# Swapping side chains on a minibinder for the acetyltransferase YitI

The starting design was a helical minibinder of 77 residues, lying with its second helix against YitI, a GNAT-family acetyltransferase from Flavobacterium branchiophilum. All structures and binding effects described here were computed, and none should be taken as an experimental finding.

Target sequence: MVIKLDPCAVLSVRQSVLRIGLPLESCVFEGDNEPNTQHFGFVVGQRIVGVVTLMKKEHHQLNHQNSFQLRGMAVLDAFRGQNIGNALLKQCEIAVASFEKSLIWMNARKGALDFYSKFQYEVVGFGFEIDQIGTHFLMKKEFYR

Starting binder: QELSREEESAFRQFVSLVEKKPEKKALFQGRLLLGNYFEDFPPEKLAEVAEEMYREIREKGSREAAREVLRKAIEEQ

Folding the sequences together gives this model.
Amino acid sequence: MVIKLDPCAVLSVRQSVLRIGLPLESCVFEGDNEPNTQHFGFVVGQRIVGVVTLMKKEHHQLNHQNSFQLRGMAVLDAFRGQNIGNALLKQCEIAVASFEKSLIWMNARKGALDFYSKFQYEVVGFGFEIDQIGTHFLMKKEFYR
Amino acid sequence: QELSREEESAFRQFVSLVEKKPEKKALFQGRLLLGNYFEDFPPEKLAEVAEEMYREIREKGSREAAREVLRKAIEEQ
């Protein structure tokens, strides 16, 4: 079940999946508390097992009226392979569906390319390195009402 | 008997929810938040602890009493 979360409720899953062994402060993203930022979580039993964040944010290479960055997609390892990421991504797409035209973009890790490509996100340009994090690709999908 | 760093983080996040959200949302998301930090707590204990912490913070105005509720719940496991 996907629900809308308060910003603080995404931090434990981000830490467990994206910031292993790092302090909680590294799990807070700039923009998390902005009014137009939405956080979603997938609940199993009494646990949040997956999270994603959708921020109103433009990318300098992408010119679009309603532009949103998808960040912090994370699913607890024990719950991978259960289409939880699919459900979280679909919720983000629903969140922008009210606009006549919108764009979702992300800086996807190399290992996530196949996942986002399956949902019709396309790579923009070439891969780039983020120091000590690895190869990333800018990906986007446009939405029309 | 002090809370660990992780346990203290869970406490502070719970307090933030309670002070910023209406009771229904605070208890619902607070219970889930505690569940992510305290995997060994049964669902009924999560609900009881969240409700008691909520009352101490919101109705009685004592964050320290709420901290003690959490500390005792951890010790009982």

From that helix, binder Q29 hydrogen-bonded to the backbone of target K4 and D6, L32 rested against target V43, Q46 and I48, and N36 hydrogen-bonded to target S12 and the I48 backbone. On either side, binder K21 and E39 formed salt bridges with target D6 and R47, respectively.

## Q to E at position 29, L to E at position 32

The first mutant put glutamate at both positions and was predicted to impair binding. It could not be placed reliably on the target. Glutamate lacks the hydrogen-bond donor of binder Q29, and at position 32 it would bring charge against the target's nonpolar V43 and I48. Either could have been responsible.

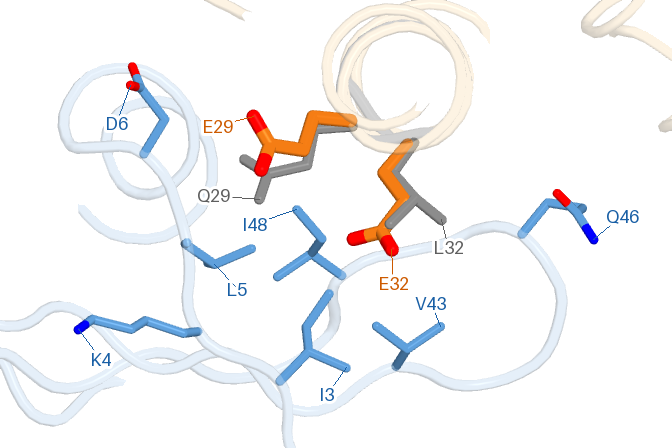
Glutamates 29 and 32, laid onto the earlier pose near target K4, D6, V43 and I48, with old side chains gray, new ones orange and target residues blue. In every panel, a dashed line is a polar contact in that particular model; the text follows the consensus of the predictions, so the two can differ.

## L to P at position 17, L to Y at position 32

Proline and tyrosine together were also predicted to impair binding, and the pose became uncertain. Proline may have disrupted the first helix, where binder L17 leaned on target D6, while tyrosine may have been too bulky for the spot beside target V43 and I48.

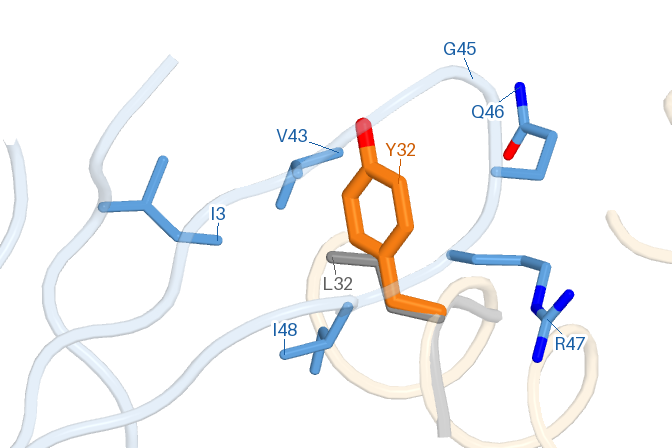
L to Y at position 32, with target V43, Q46 and I48.

## K to R at position 20, K to N at position 21

These neighboring swaps were predicted to improve binding greatly, and the mutant became the best design so far. Binder K20 had made no lasting contact, but R20 formed a salt bridge with target D6 and lay against P7. N21 replaced its predecessor's salt bridge to D6 with a hydrogen bond. Arginine's flat, charged tip suits a carboxylate, and the pair probably held D6 better. Binder Q13 and L46 also gained packing on target L24 and Q46, respectively.

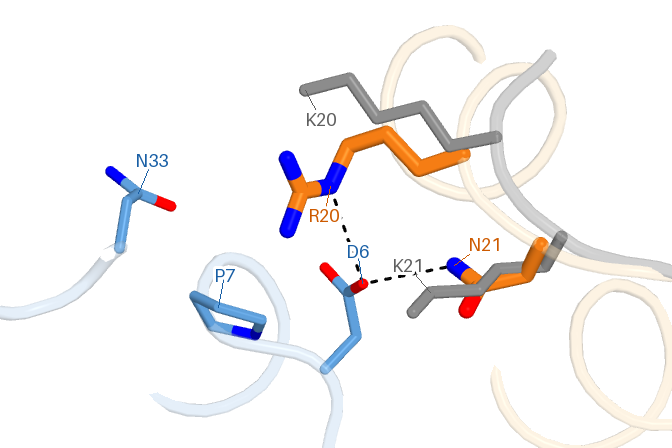
K to R at position 20 and K to N at position 21, with target D6, P7 and N33.

## R to K at position 20, K to S at position 25

Restoring lysine at 20 while placing serine at 25 caused a large predicted impairment of binding. K20 lost hold of target D6 and P7, and binder Q29 lost its bond to the target K4 backbone. Since binder K25 had only grazed D6, losing arginine seemed the likelier cause, suggesting that positive charge alone was insufficient.

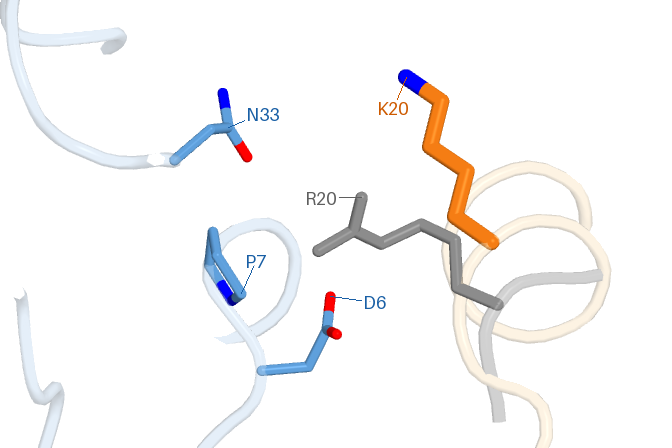
R to K at position 20, beside target D6 and P7.

## L to F at position 17, Q to V at position 29

With phenylalanine and valine in place, binding was predicted to be severely impaired, and no dependable pose emerged. Valine cannot make the side-chain hydrogen bonds that binder Q29 offered the target backbone. The larger ring at 17 may also have fitted poorly against target D6 and C8.

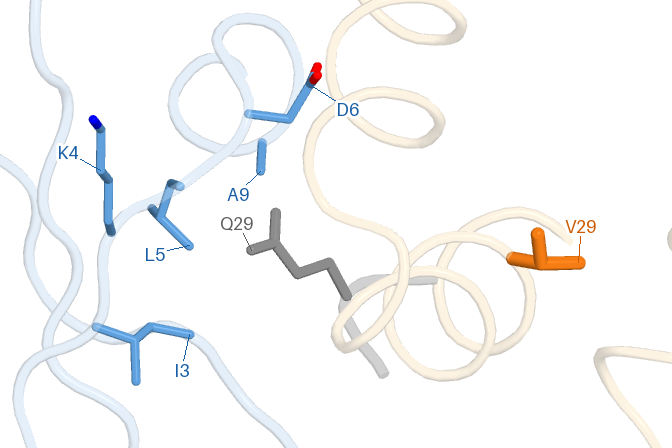
Q to V at position 29, laid onto the earlier pose near target K4, L5 and D6.

## Q to N at position 13, E to P at position 39

This pair left predicted binding about the same and was not kept. The shorter binder N13 only brushed target L24, and P39 gave up the salt bridge to target R47. That bridge, made from a loop, was apparently dispensable.

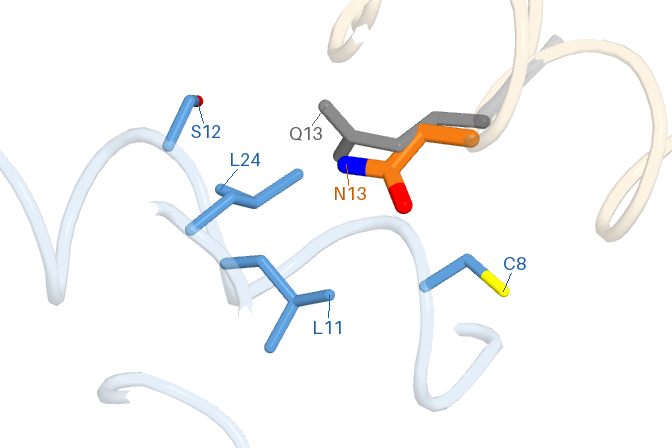
Q to N at position 13, with target C8, L11 and L24.

## L to M at position 17, Y to W at position 37

Methionine and tryptophan made no appreciable difference to predicted binding, so neither was retained. Flexible M17 preserved the packing on target D6 and C8, and W37 reached beyond target S12 to L24. Binder Q13 shifted from L24 to C8 and other packing lapsed, perhaps cancelling any gain.

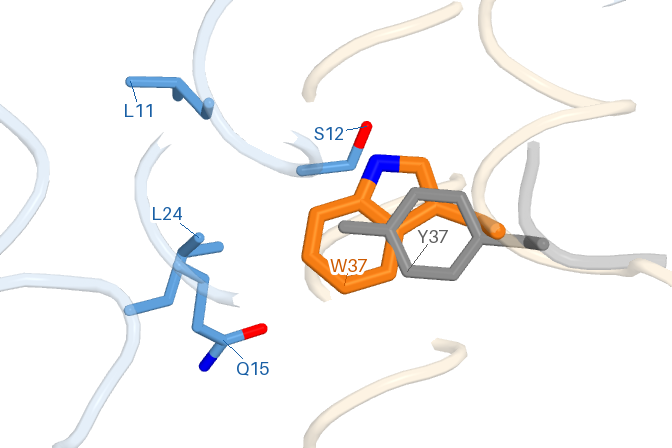
Y to W at position 37, with target S12 and L24.

## S to T at position 4, S to N at position 9

Threonine at 4 and asparagine at 9 were predicted to improve binding, and both were carried forward. Binder position 4 had no persistent contact either way. The longer N9 settled against target L24, which serine had scarcely reached, making it the more plausible contributor.

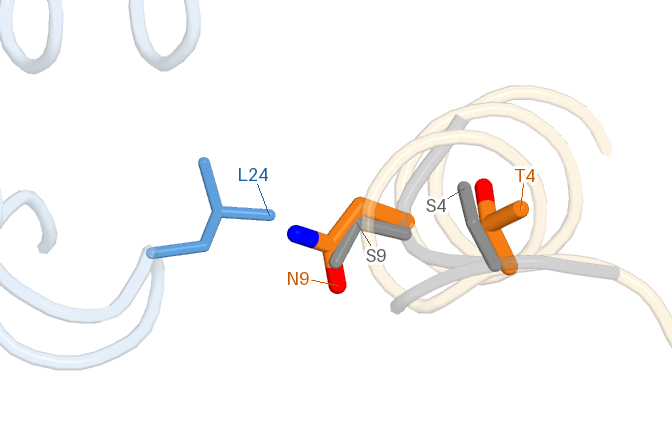
S to N at position 9 and S to T at position 4, with target L24.

## L to N at position 17, L to A at position 32

Replacing both leucines was predicted to impair binding sharply. Binder N17 lost target C8 and hardly met D6, while A32 kept I48 but fell short of V43 and Q46. A new salt bridge from binder K25 to target D6 evidently could not make up for the missing nonpolar surface.

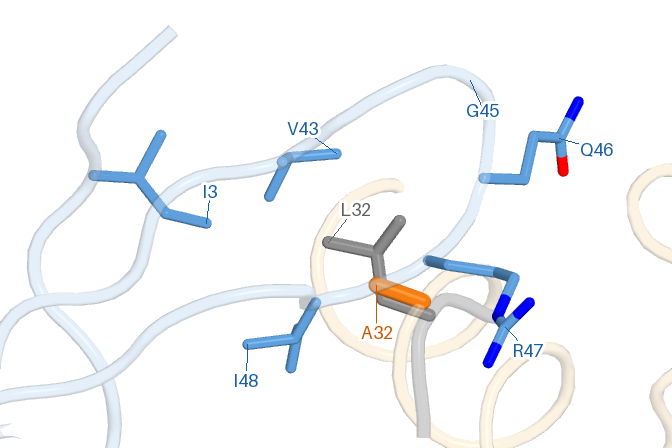
L to A at position 32, with target V43, Q46 and I48.

## Q to S at position 29, E to S at position 39

The double serine mutant was predicted to impair binding heavily and had no well-defined placement. Because binder E39 had been replaced before at little apparent cost, suspicion fell on position 29, where serine is probably too short to reach the backbone of target K4 and D6.

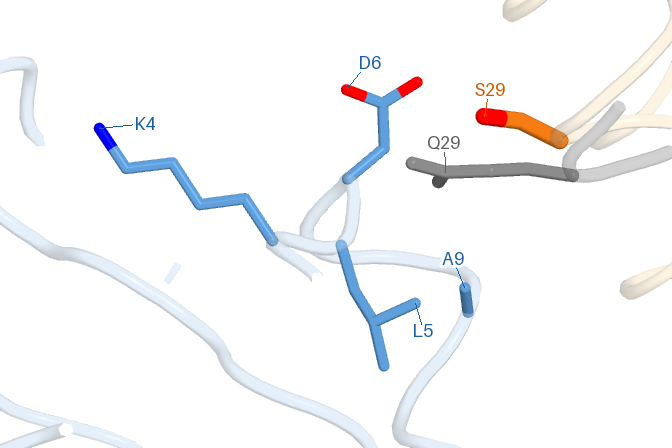
Q to S at position 29, with target K4, L5 and D6.

## R to K at position 12, R to V at position 20

Exchanging these arginines was predicted to impair binding. Binder R12 had formed a salt bridge with target E25, which lysine did not maintain. Short, uncharged V20 only skimmed target D6, so both acidic residues lost an arginine partner.

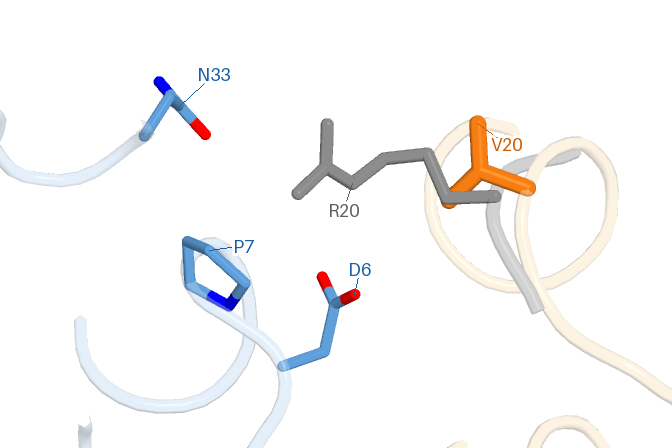
R to V at position 20, with target D6 and P7.

## L to I at position 32, L to N at position 46

Predicted binding was greatly impaired by isoleucine at 32 with asparagine at 46, and the model could not settle on a pose. Isoleucine branches closer to the backbone than leucine and may have fitted target V43 and I48 badly. Polar N46 could also have unsettled the binder's third helix beside target Q46.

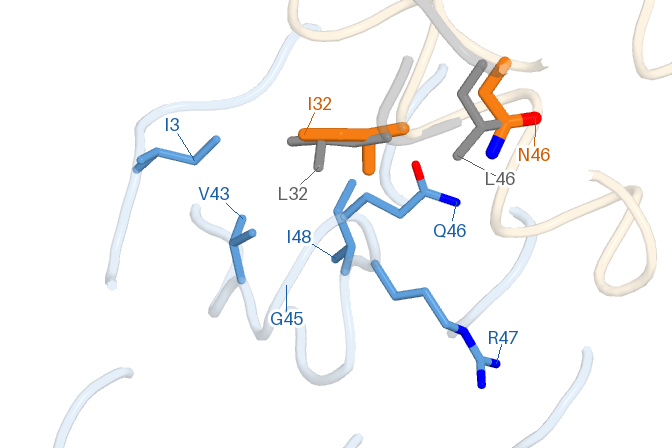
L to I at position 32 and L to N at position 46, with target V43, Q46 and I48.

## N to R at position 9, P to N at position 43

These swaps were predicted to impair binding substantially. Binder R9 still touched target L24, and N43 still touched target Q46. The losses lay along the first helix, where binder R12, Q13 and L17 let go of target E25, L24 and C8, respectively. The long arginine may have displaced that helix.

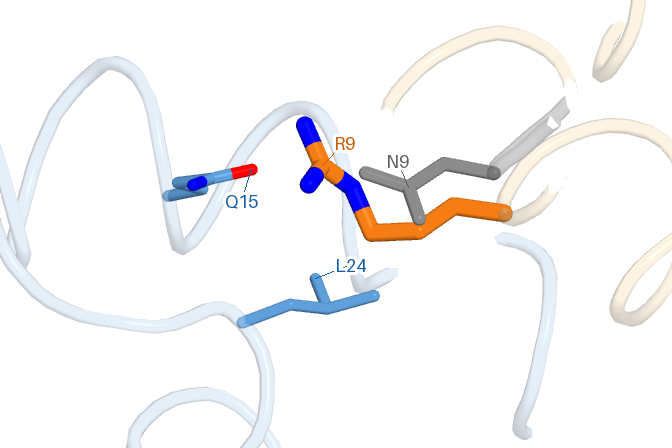
N to R at position 9, with target Q15 and L24.

## Q to H at position 29, Y to L at position 37

Histidine and leucine brought a steep predicted impairment of binding, with no trustworthy pose. Histidine can hydrogen-bond, but its rigid ring may not reproduce glutamine's fit to the target backbone. The mutant also lacked the binder Y37 ring that had covered target S12.

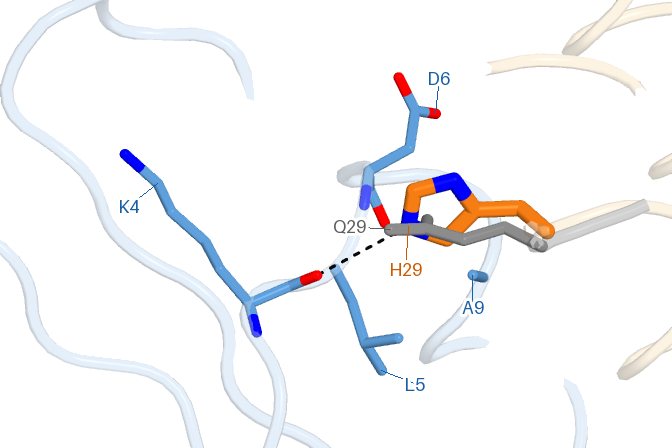
Q to H at position 29, with target K4, L5 and D6.

## Q to L at position 13, Q to A at position 29

Swapping both glutamines was predicted to impair binding strongly. Binder L13 kept the packing on target L24, whereas A29 lost the backbone hydrogen bonds and the contact with target L5. That pointed to position 29 as the likelier problem.

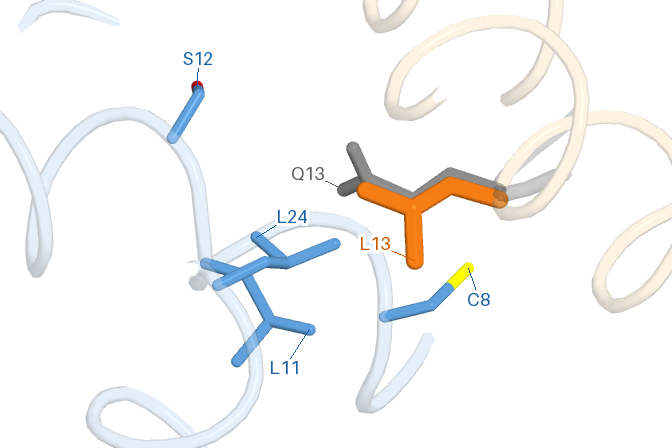
Q to L at position 13, with target C8 and L24.

## R to Y at position 12, L to V at position 32

Tyrosine at 12 with valine at 32 was predicted to impair binding by a wide margin. Y12 had no charge to offer target E25. The smaller V32 touched target R47 and I48 but lost V43 and Q46, again suggesting that leucine's reach mattered.

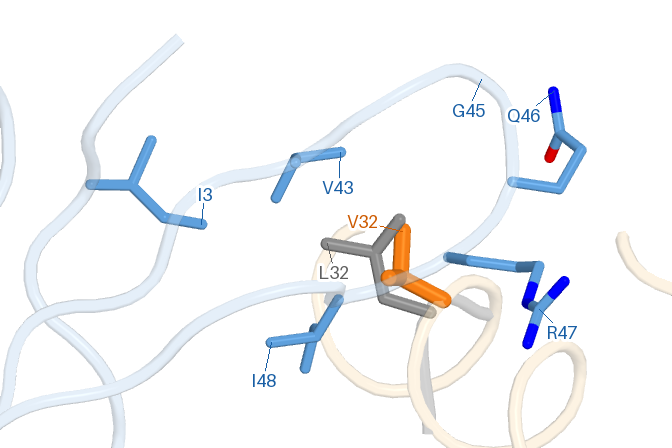
L to V at position 32, with target V43, Q46, R47 and I48.

## R to K at position 12, N to D at position 36

For lysine at 12 and aspartate at 36, the prediction was greatly impaired binding. K12 again missed target E25. Binder D36 gained a salt bridge with target R47 and kept its I48 contacts, but lost the hydrogen bond to target S12. The lysine had appeared in a milder setback, so the neutral amide may suit this site better.

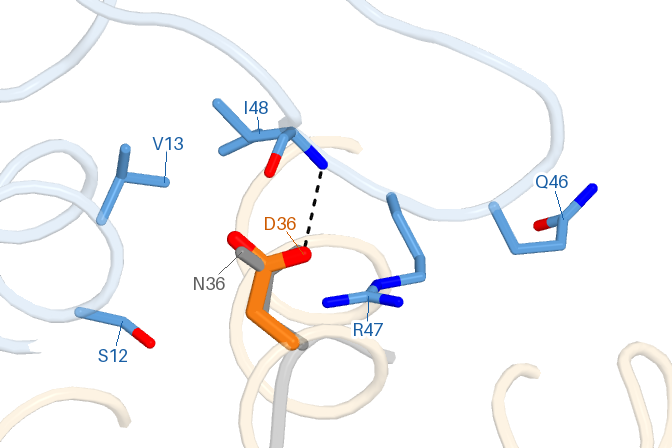
N to D at position 36, with target S12, R47 and I48.

## N to M at position 9, R to W at position 20

This mutant, carrying methionine and tryptophan, was predicted to impair binding badly. Binder M9 stayed against target L24, but W20 held neither target D6 nor P7. Bulk seemed no substitute for arginine's salt bridge.

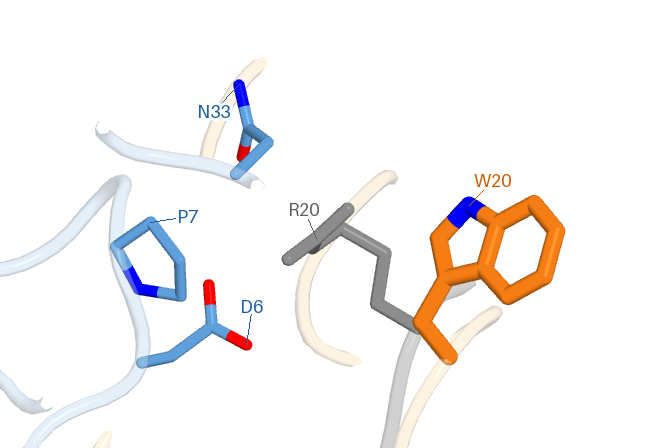
R to W at position 20, with target D6 and P7.

## Q to L at position 13, L to V at position 33

Leucine at 13, now paired with valine at 33, was predicted to improve binding, and both were kept. L13 spanned target C8 and L24, a good setting for a nonpolar side chain. Binder L33 had only grazed C8, whereas V33 nestled against target A9. Binder R20 also gained a hydrogen bond to target N33. The two swaps' contributions could not be separated.

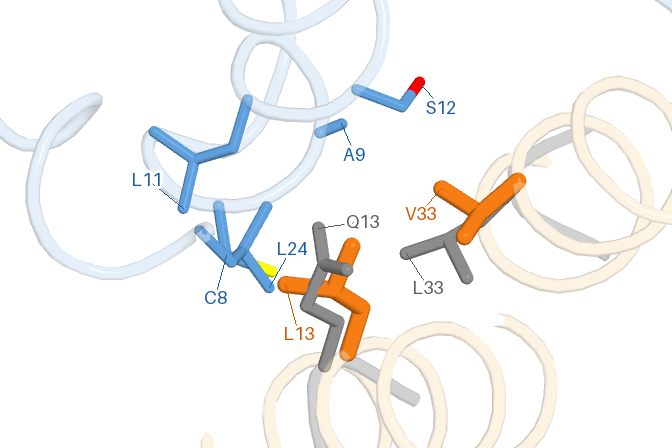
Q to L at position 13 and L to V at position 33, with target C8, A9 and L24.

## What this target wants from a binder

That last mutant was the best overall, carrying T4, N9, L13, R20, N21 and V33. Its interface was confidently modelled, and its predicted binding was far better than the starting design's.

Final binder: QELTREEENAFRLFVSLVERNPEKKALFQGRLVLGNYFEDFPPEKLAEVAEEMYREIREKGSREAAREVLRKAIEEQ

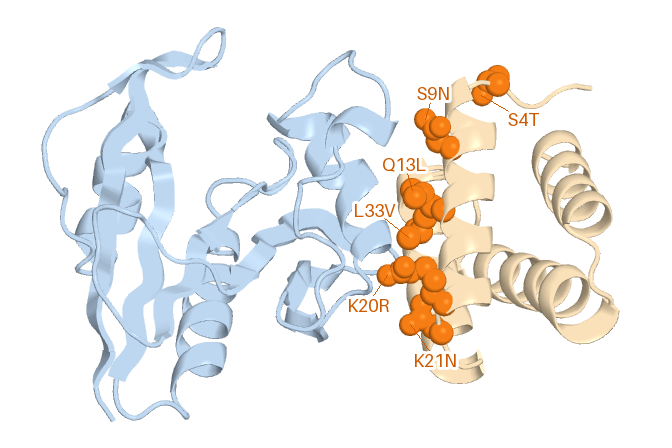
The final complex, with the target pale blue, the binder pale orange and side chains that differ from the start as orange spheres.

Every mutant combined two swaps, so preferences at single positions remain inferences. The predictions favored glutamine at binder position 29 to bond with the backbone of target K4 and D6, and leucine at 32 to cover target V43, Q46 and I48. Every mutant altering either fared worse. They also favored binder R20 and N21 around target D6, R12 opposite target E25, and neutral N36 between target S12 and I48.

Around these, the predictions favored moderately sized side chains: binder N9 against target L24, L13 across target C8 and L24, leucine or methionine at 17, and valine at 33 against target A9. Tryptophan at 37 and loss of the salt bridge at 39 appeared tolerable. The swaps to avoid, by these predictions, were lysine in place of the arginines at 12 and 20, reshaping Q29 or L32, and trading the hydrogen bond to target S12 for an extra salt bridge.